Designing an antibody Fv against a cupin from Actinomycetota

The target is a cupin from Actinomycetota, with this sequence: MQPFTAFTDLTNEMAIPTDGTLSRVLFRDERIRVVGFAFDVDQELTEHTAASAAVIQVVSGRLRLTLGGESIDLGPTGWVYMAPGLPHSVVAAEPTVMLLTMLPARTETA

The starting antibody Fv is: VH: QVQLVQSGAEVKKPGASVKVSCKAFGYNFTDSFTHWVRQAPGQGLEWVGWINPPSNIINYAQKFQGRVTMTRDTSISTAYMELSRLRSDDTAVYYCARTEGPKKAFDIWGQGTMVTVSS VL: DIQMTQSPSSVSASVGDRVTIACRASESFDFTLNWYQQRPGKAPQLLIYAEDKLQSGVPSRFSGSGSGTDFTLTINSLQPEDFATYYCQQMDPFFSTFGGGTKLEIK

Computed backbone of the complex, before any changes:
């Protein structure tokens, strides 16, 4: 097991499906989970909440995010942190590759 | 009468593709994720991926990235799995299964579709 | 990926015996653990979900336990219909992994 994992071009790892959305776990350990999403245009993740804090970054394309009732437009240089429990939804304004980095809740050790 | 009914057995040559169908009866197809699982002769169960029928969100096991395509037609409550560039070690029974939401478990399975890949 | 290791890979037992099957995850993370029974030539059937909850219609002689990375399926007072292969499964929100299976054979 190498001490690192690298993707030199995430767009080569994430094929955009016709009229759908591909999700793929790119990396996971006890500290983080990194999920790639490839959206065709107008595909969406409808409003939901998550137990983990998360960061959204756009690799290519453009998203409309709704975050706690507020709407923002996110492109490749954008960065969003979402606290646990924040209601959110995502709509792809064009074919989009998105990176979701999930930060699992810190476990109080026994 | 909740059930999943799959298409019949297939015999394919290496390099070909196969598309297996899985039709849902007795429940609302759009309320559940549909998963695909395969089992080579004499071997254990291997998860292939899932599709969420209303949103067409898909997720594939790493081993199958680039070779599997999961689709659905909600108007006939049917899920499909297509596996391309077949190899002899793809010979297996392919099952579809649904998750029962709160349980996060496969409570209903299709009868299985045998796919045989041989020259 | 999470690996699920089942032990033993096979066990011989008699009608009336108690059998325990173990399942170990390579790491603990946000997932649930389920157990399935597969009779020869048939699709798997759900026995236990969420570690210890009995699926509707499954006899009470089946029970599940465990947490973290270590889980067990117990079958009390084996019946002739219980001779089958048993699989554990972890269900992550994005992916799933099955254990290698335990074949329960008549002695």
């Amino acid at each position: 097991m190498q001490p690192f994992t690298a993707f030199t071009d995430l767009t080569n790892e994430m094929a955009i499906p016709t009229d759908g959305t591909l999700s793929r776990v790119l990396f996971r350990d006890e500290r983080i989970r990194v999920v790639g999403f490839a959206f065709d245009v107008d595909q969406e993740l409808t409003e939901h909440t998550a137990a983990s804090a998360a960061v959204i970054q756009v690799v290519s394309g453009r998203l409309r995010l709704t975050l706690g009732g507020e709407s923002i437009d996110l492109g490749p240089t954008g960065w969003v942190y979402m606290a646990p429990g924040l209601p959110h939804s995502v709509v792809a304004a064009e074919p989009t590759v998105m990176l979701l980095t999930m930060l699992p809740a810190r476990t109080e050790t026994a | 009468q909740v059930q999943l009914v799959q298409s019949g057995a297939e015999v394919k040559k290496p390099g070909a593709s196969v598309k297996v169908s899985c039709k849902a009866f007795g429940y609302n197809f759009t309320d559940s994720f549909t998963h695909w699982v395969r089992q080579a002769p004499g071997q254990g169960l291997e998860w292939v991926g899932w599709i969420n029928p209303p949103s067409n969100i898909i997720n594939y096991a790493q081993k199958f990235q680039g070779r599997v395509t999961m689709t659905r037609d909600t108007s006939i409550s049917t899920a499909y799995m297509e596996l391309s560039r077949l190899r002899s070690d793809d010979t297996a029974v392919y099952y579809c299964a649904r998750t029962e939401g709160p349980k996060k478990a496969f409570d209903i399975w299709g009868q299985g579709t045998m796919v045989t890949v041989s020259s | 990926d999470i690996q699920m290791t089942q032990s033993p890979s096979s066990v011989s037992a008699s009608v009336g015996d108690r059998v325990t099957i173990a399942c170990r995850a390579s790491e603990s993370f946000d997932f649930t653990l389920n157990w399935y029974q597969q009779r020869p030539g048939k699709a798997p059937q759900l026995l236990i979900y969420a570690e210890d909850k009995l699926q509707s219609g499954v006899p009470s002689r089946f029970s599940g336990s465990g947490s973290g990375t270590d889980f067990t399926l117990t079958i009390n007072s084996l019946q002739p219909e219980d001779f089958a292969t048993y699989y554990c499964q972890q269900m992550d929100p994005f992916f799933s992994t099955f254990g290698g299976g335990t074949k329960l054979e008549i002695k």

Every structure and outcome here is computed rather than measured, and each effect comes from comparing one predicted interface with another.

The first design makes the heavy-chain swap I58R, with residues numbered sequentially along each chain. I58, in CDR-H2, pairs its backbone with target T21 and S23 and rests against target L22. Think of I58R as a predicted downgrade to binding from the starting design, which remains the current lead. The backbone pairing survives, but the L22 contact goes, and heavy-chain N56 comes away from target G20. A long, charged side chain is probably a poor partner for that leucine.

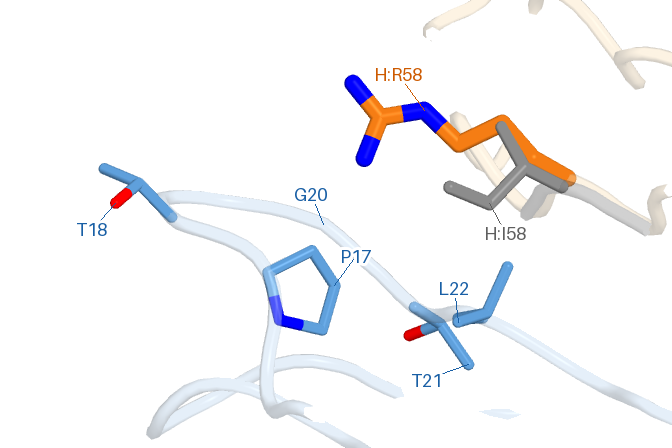
Heavy-chain I58R, with the old side chain in gray, the new one in orange, and target P17, T18, G20, T21 and L22 in blue. These views use one predicted model apiece and draw its polar contacts as dashes; the description keeps to bonds found in a majority of the models.

The next design combines heavy-chain N56D and N59D. N56 hydrogen bonds to the backbone of target D19, sits against G20 and pairs its main chain with T21, while N59 hydrogen bonds to the backbone and side chain of target S23. This design is predicted to bind far more weakly than the current lead. It has no reliable placement on the target, so there are no new contacts to read. Aspartate cannot donate a side-chain hydrogen bond as asparagine does, and it may be repelled by target D19, but either swap could be responsible.

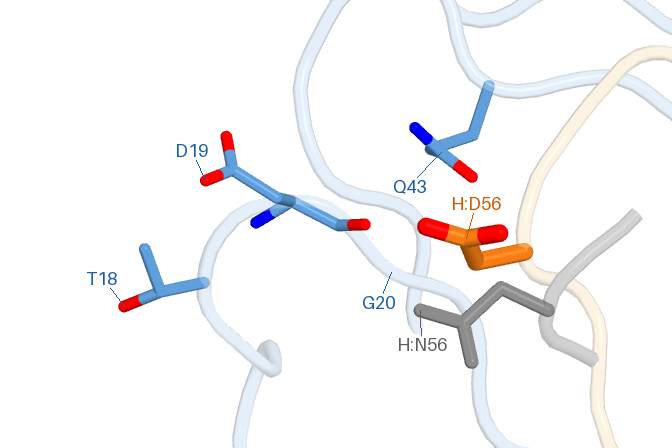
Heavy-chain N56D beside target T18, D19, G20 and Q43.

Over in CDR-L3, light-chain D92E comes with F95Q. D92 forms a salt bridge with target R33, and F95 lies against target R28. Against the current lead, this design loses heavily on predicted affinity, and its pose is uncertain. Glutamate keeps the charge but may be too long for the bridge, and glutamine puts a polar group where a hydrophobic ring was. The two effects cannot be separated here.

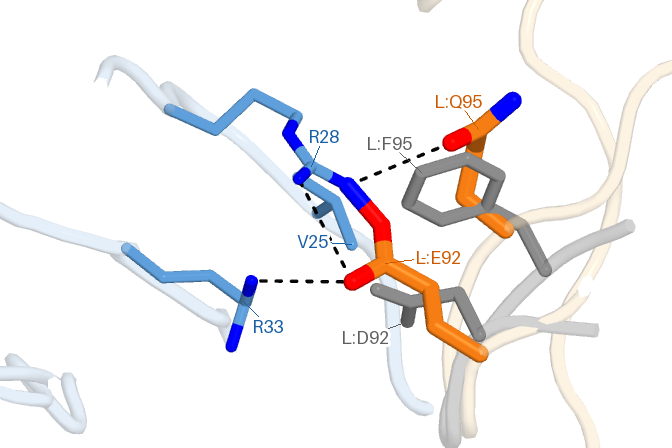
Light-chain D92E and F95Q with target V25, R28 and R33.

Heavy-chain W50L changes a CDR-H2 tryptophan that only grazes target S23. The swap is predicted to weaken binding severely, and no dependable pose emerges. So slight a contact does not explain the loss. The large ring may brace the antibody's own binding loops in a way that leucine cannot.

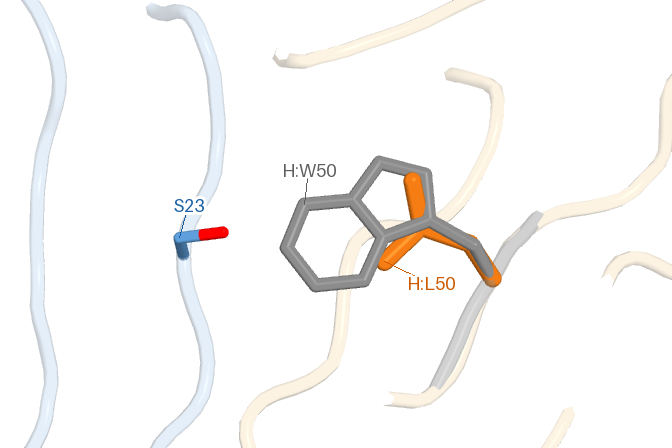
Heavy-chain W50L near target S23, with the variant laid onto the earlier design's pose.

Light-chain F94Y and F95D are tried together. F94 nestles among target V25, R33, V35 and M102, and F95 leans on target R28. The design shows much poorer computed binding than the current lead, with no settled position on the target. A hydroxyl could be costly to bury in the largely hydrophobic patch around F94, although the new charge next door could also account for the drop.

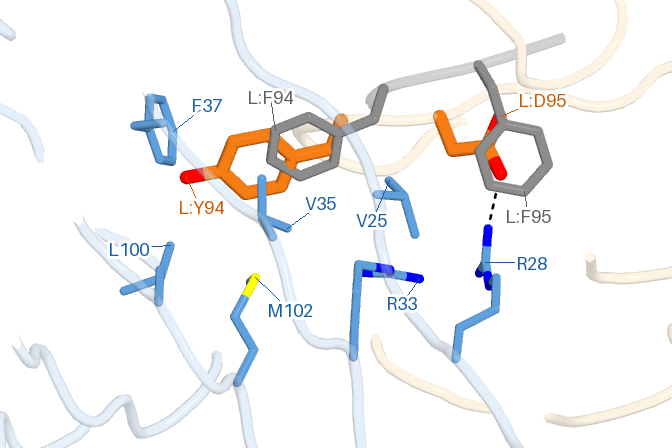
Light-chain F94Y and F95D among target V25, R28, R33, V35, F37, L100 and M102.

Another design pairs heavy-chain I57N with light-chain E27W. I57 contacts target T21 and L45, and E27, in CDR-L1, makes a salt bridge with target R28. Think of this pair as a large downgrade to modelled binding. The complex is too uncertain to inspect. One swap makes a hydrophobic side chain polar and the other removes a charge partner for the arginine, so either or both may do the damage.

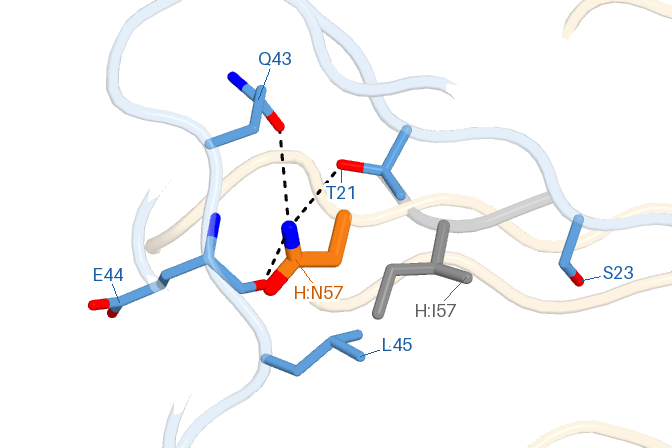
Heavy-chain I57N with target T21, S23, Q43, E44 and L45.

Heavy-chain S55D replaces a CDR-H2 serine that just brushes target Q43. This design is predicted to bind more strongly than the current lead, and takes its place. The aspartate lies against target L45 and T46 and hydrogen bonds to both the backbone and side chain of T46. Elsewhere, light-chain F29 trades target P104 for D29, and heavy-chain Q65 leaves target R24. The new hydrogen bonds probably outweigh the cost of bringing a carboxylate close to target E44.

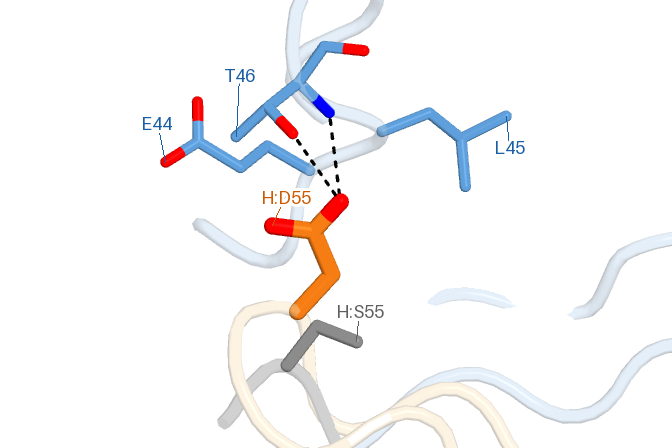
Heavy-chain S55D alongside target E44, L45 and T46.

With S55D carried forward, the next swap is heavy-chain N56S, at the asparagine that engages target D19, G20 and T21. Against the current lead, N56S loses by a wide margin on predicted affinity, and the antibody cannot be placed with confidence. Serine may be too short to reach the D19 backbone. Together with the earlier design containing N56D, this suggests that both the length and the donor group of the amide matter.

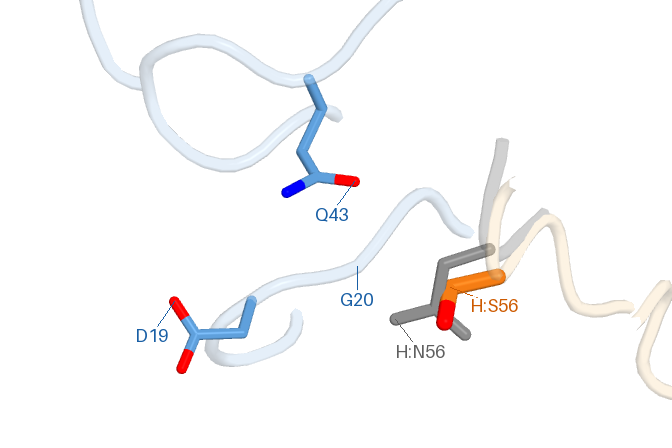
Heavy-chain N56S next to target D19, G20 and Q43.

Heavy-chain I58Y returns to the isoleucine that touches target L22 and pairs with the backbone of T21 and S23. The swap is predicted to leave binding about unchanged, so it is not kept. Tyrosine preserves those contacts and adds packing against target P17 and T21. Heavy-chain Q65 regains target R24, and heavy-chain D55 is no longer close to target E44. The site evidently has room for a ring, but extra contacts need not bring a gain.

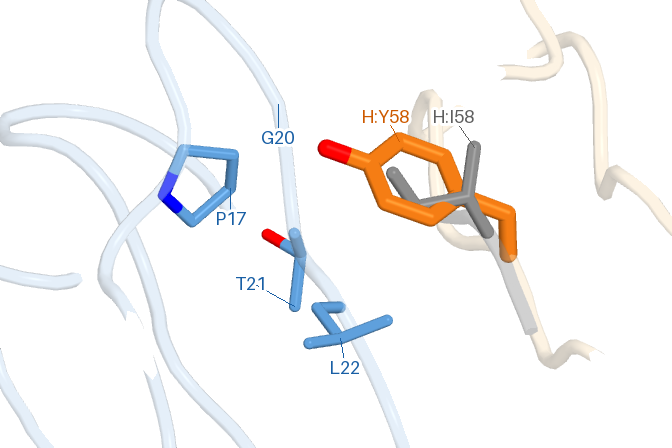
Heavy-chain I58Y with target P17, G20, T21 and L22.

Heavy-chain I58V trims one carbon from the same isoleucine over target L22. This design shows better predicted binding and becomes the current lead, carrying S55D and I58V. Valine makes the same contacts as isoleucine. The close approach of heavy-chain D55 to target E44 disappears, but it does so with tyrosine too, so the contacts do not explain the gain. Perhaps a compact, beta-branched residue supports the strand pairing while fitting more easily against L22.

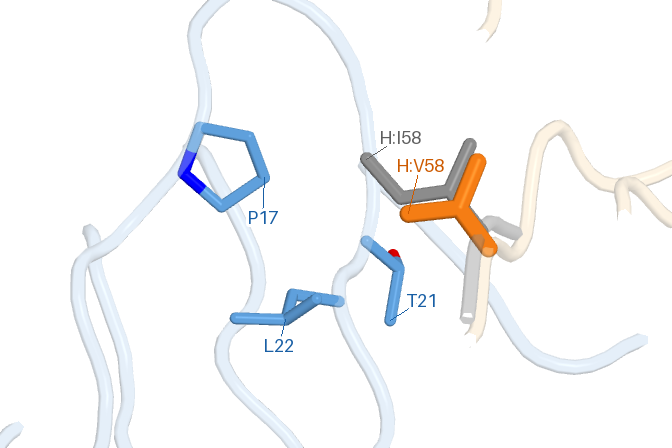
Heavy-chain I58V beside target P17, T21 and L22.

On that background, heavy-chain N59S comes with light-chain E27Q. N59 hydrogen bonds to target S23, and E27 pairs with the charge of target R28. Think of these swaps as a major downgrade to predicted binding. Serine scarcely reaches S23, and glutamine lies against target D29 and E30 with the salt bridge gone. Light-chain F29 also loses target R28, though light-chain F94 picks up target F37. Giving up polar anchors on both chains is the likely cause, with the share of each unknown.

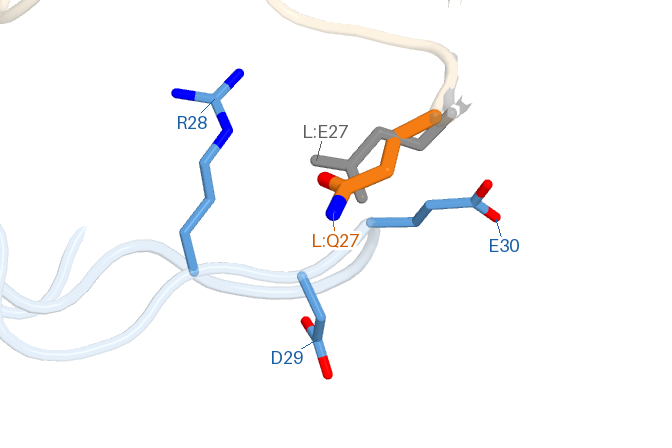
Light-chain E27Q with target R28, D29 and E30, the old binder laid onto the new pose.

Light-chain F95W enlarges the ring that rests on target R28. This design is expected to bind more weakly than the current lead. Tryptophan keeps the R28 contact and also reaches target V25, so the contacts offer no clear reason. Its bulk may be awkward for this part of CDR-L3.

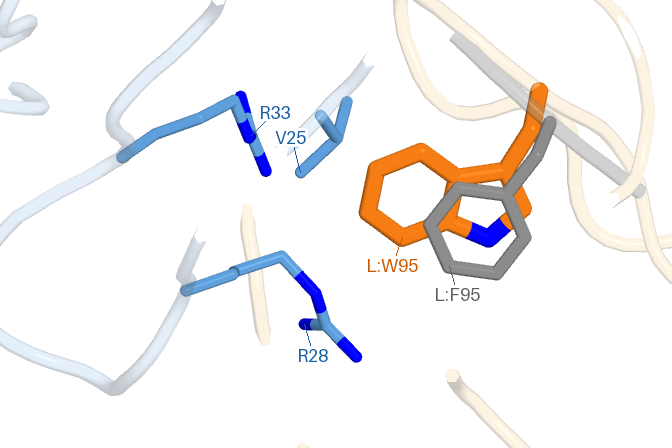
Light-chain F95W near target V25, R28 and R33.

Light-chain F95D, now on its own, puts an acid in place of that same ring beside target R28. Against the current lead, F95D loses on computed affinity. The aspartate forms a salt bridge with R28 and light-chain F94 gains target F37, but light-chain E27 loses its own bridge to R28. The design seems merely to exchange one charge partner for another while giving up a hydrophobic side chain.

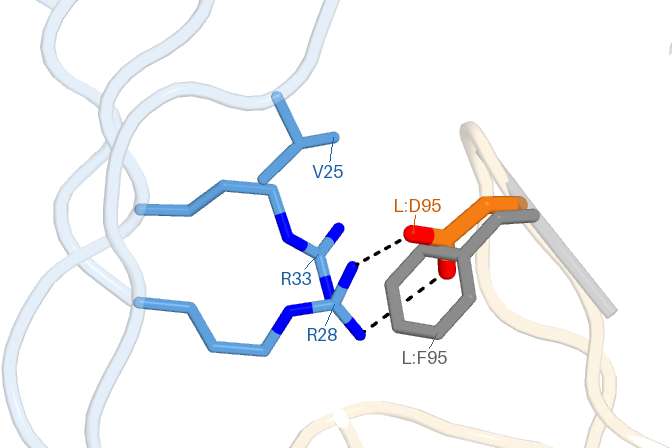
Light-chain F95D with target V25, R28 and R33.

Heavy-chain N59T alters the asparagine that bonds to both the backbone and side chain of target S23. The swap is predicted to weaken binding relative to the current lead. Threonine holds the side-chain hydrogen bond but drops the one to the backbone, and light-chain F29 comes off target R28. Like serine, it probably lacks the reach to do everything the amide does.

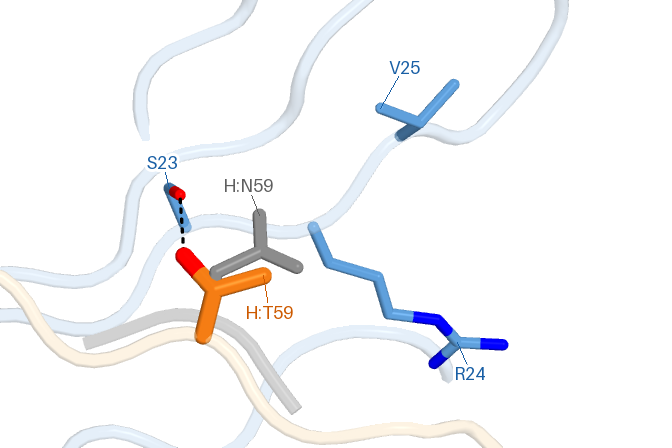
Heavy-chain N59T alongside target S23, R24 and V25.

Heavy-chain I57V is combined with light-chain F95I. I57 sits against target T21 and L45, and F95 against target R28. The design shows better modelled binding and becomes the current lead. V57 keeps T21 but lets go of L45, and I95 only skims target V25, so direct contacts do not account for the gain. Smaller hydrophobic residues may let their neighbors settle more closely on the target, but neither swap is tested alone and neither can take the credit.

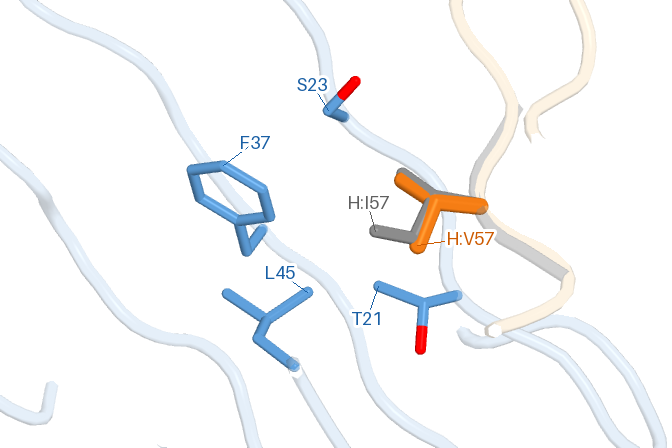
Heavy-chain I57V among target T21, S23, F37 and L45.

That design is the best of the run, carrying heavy-chain S55D, I57V and I58V and light-chain F95I. It is predicted to bind far better than the starting Fv, and its interface is modelled with confidence.

Its sequence is: VH: QVQLVQSGAEVKKPGASVKVSCKAFGYNFTDSFTHWVRQAPGQGLEWVGWINPPDNVVNYAQKFQGRVTMTRDTSISTAYMELSRLRSDDTAVYYCARTEGPKKAFDIWGQGTMVTVSS VL: DIQMTQSPSSVSASVGDRVTIACRASESFDFTLNWYQQRPGKAPQLLIYAEDKLQSGVPSRFSGSGSGTDFTLTINSLQPEDFATYYCQQMDPFISTFGGGTKLEIK

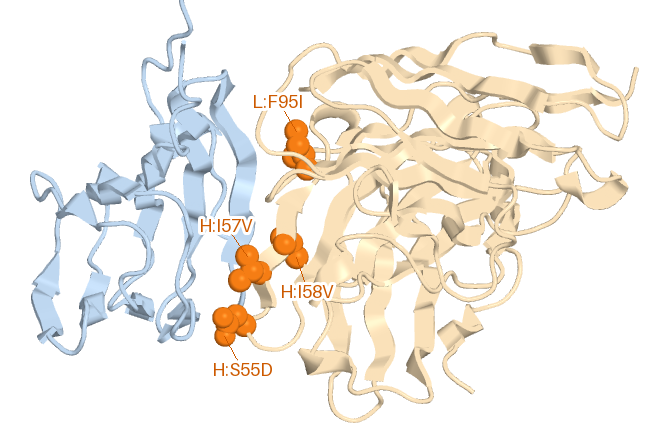
The whole final complex, with the target in pale blue, the binder in pale orange and the side chains that differ from the start as orange spheres.

The predictions favor a binder that holds this cupin in two places. In the first, CDR-H2 runs along the target strand from T21 to S23, pairing backbones through heavy-chain positions 56 and 58. Asparagine is favored at heavy-chain 56 and 59, for hydrogen bonds to target D19 and S23. Aspartate is favored at heavy-chain 55, where it bonds to target T46 even though it again sits near target E44 in the final complex. Compact hydrophobic residues suit heavy-chain 57 and 58, with the firmer evidence for valine at 58. From the framework, heavy-chain Y60 and Q62 add contacts with target L22 and R24.

In the second, the light chain meets a pair of arginines and a hydrophobic patch. The favored arrangement has acids at light-chain 27, 30 and 92, with E27 bridging to target R28, D30 to target R33, and D92 to both. Light-chain I2, F29 and P93 pack around those arginines, and light-chain F94 covers target V25, R33, V35, F37 and M102. The case for keeping E27, D92 and F94 rests on their contacts and on paired swaps. A moderately sized hydrophobic residue appears to suit light-chain 95.

The predictions argue against shortening the heavy-chain asparagines at 56 and 59 or making both acidic, against arginine at heavy-chain 58, and against tryptophan or aspartate at light-chain 95. They also favor keeping heavy-chain W50, however little of the target it touches.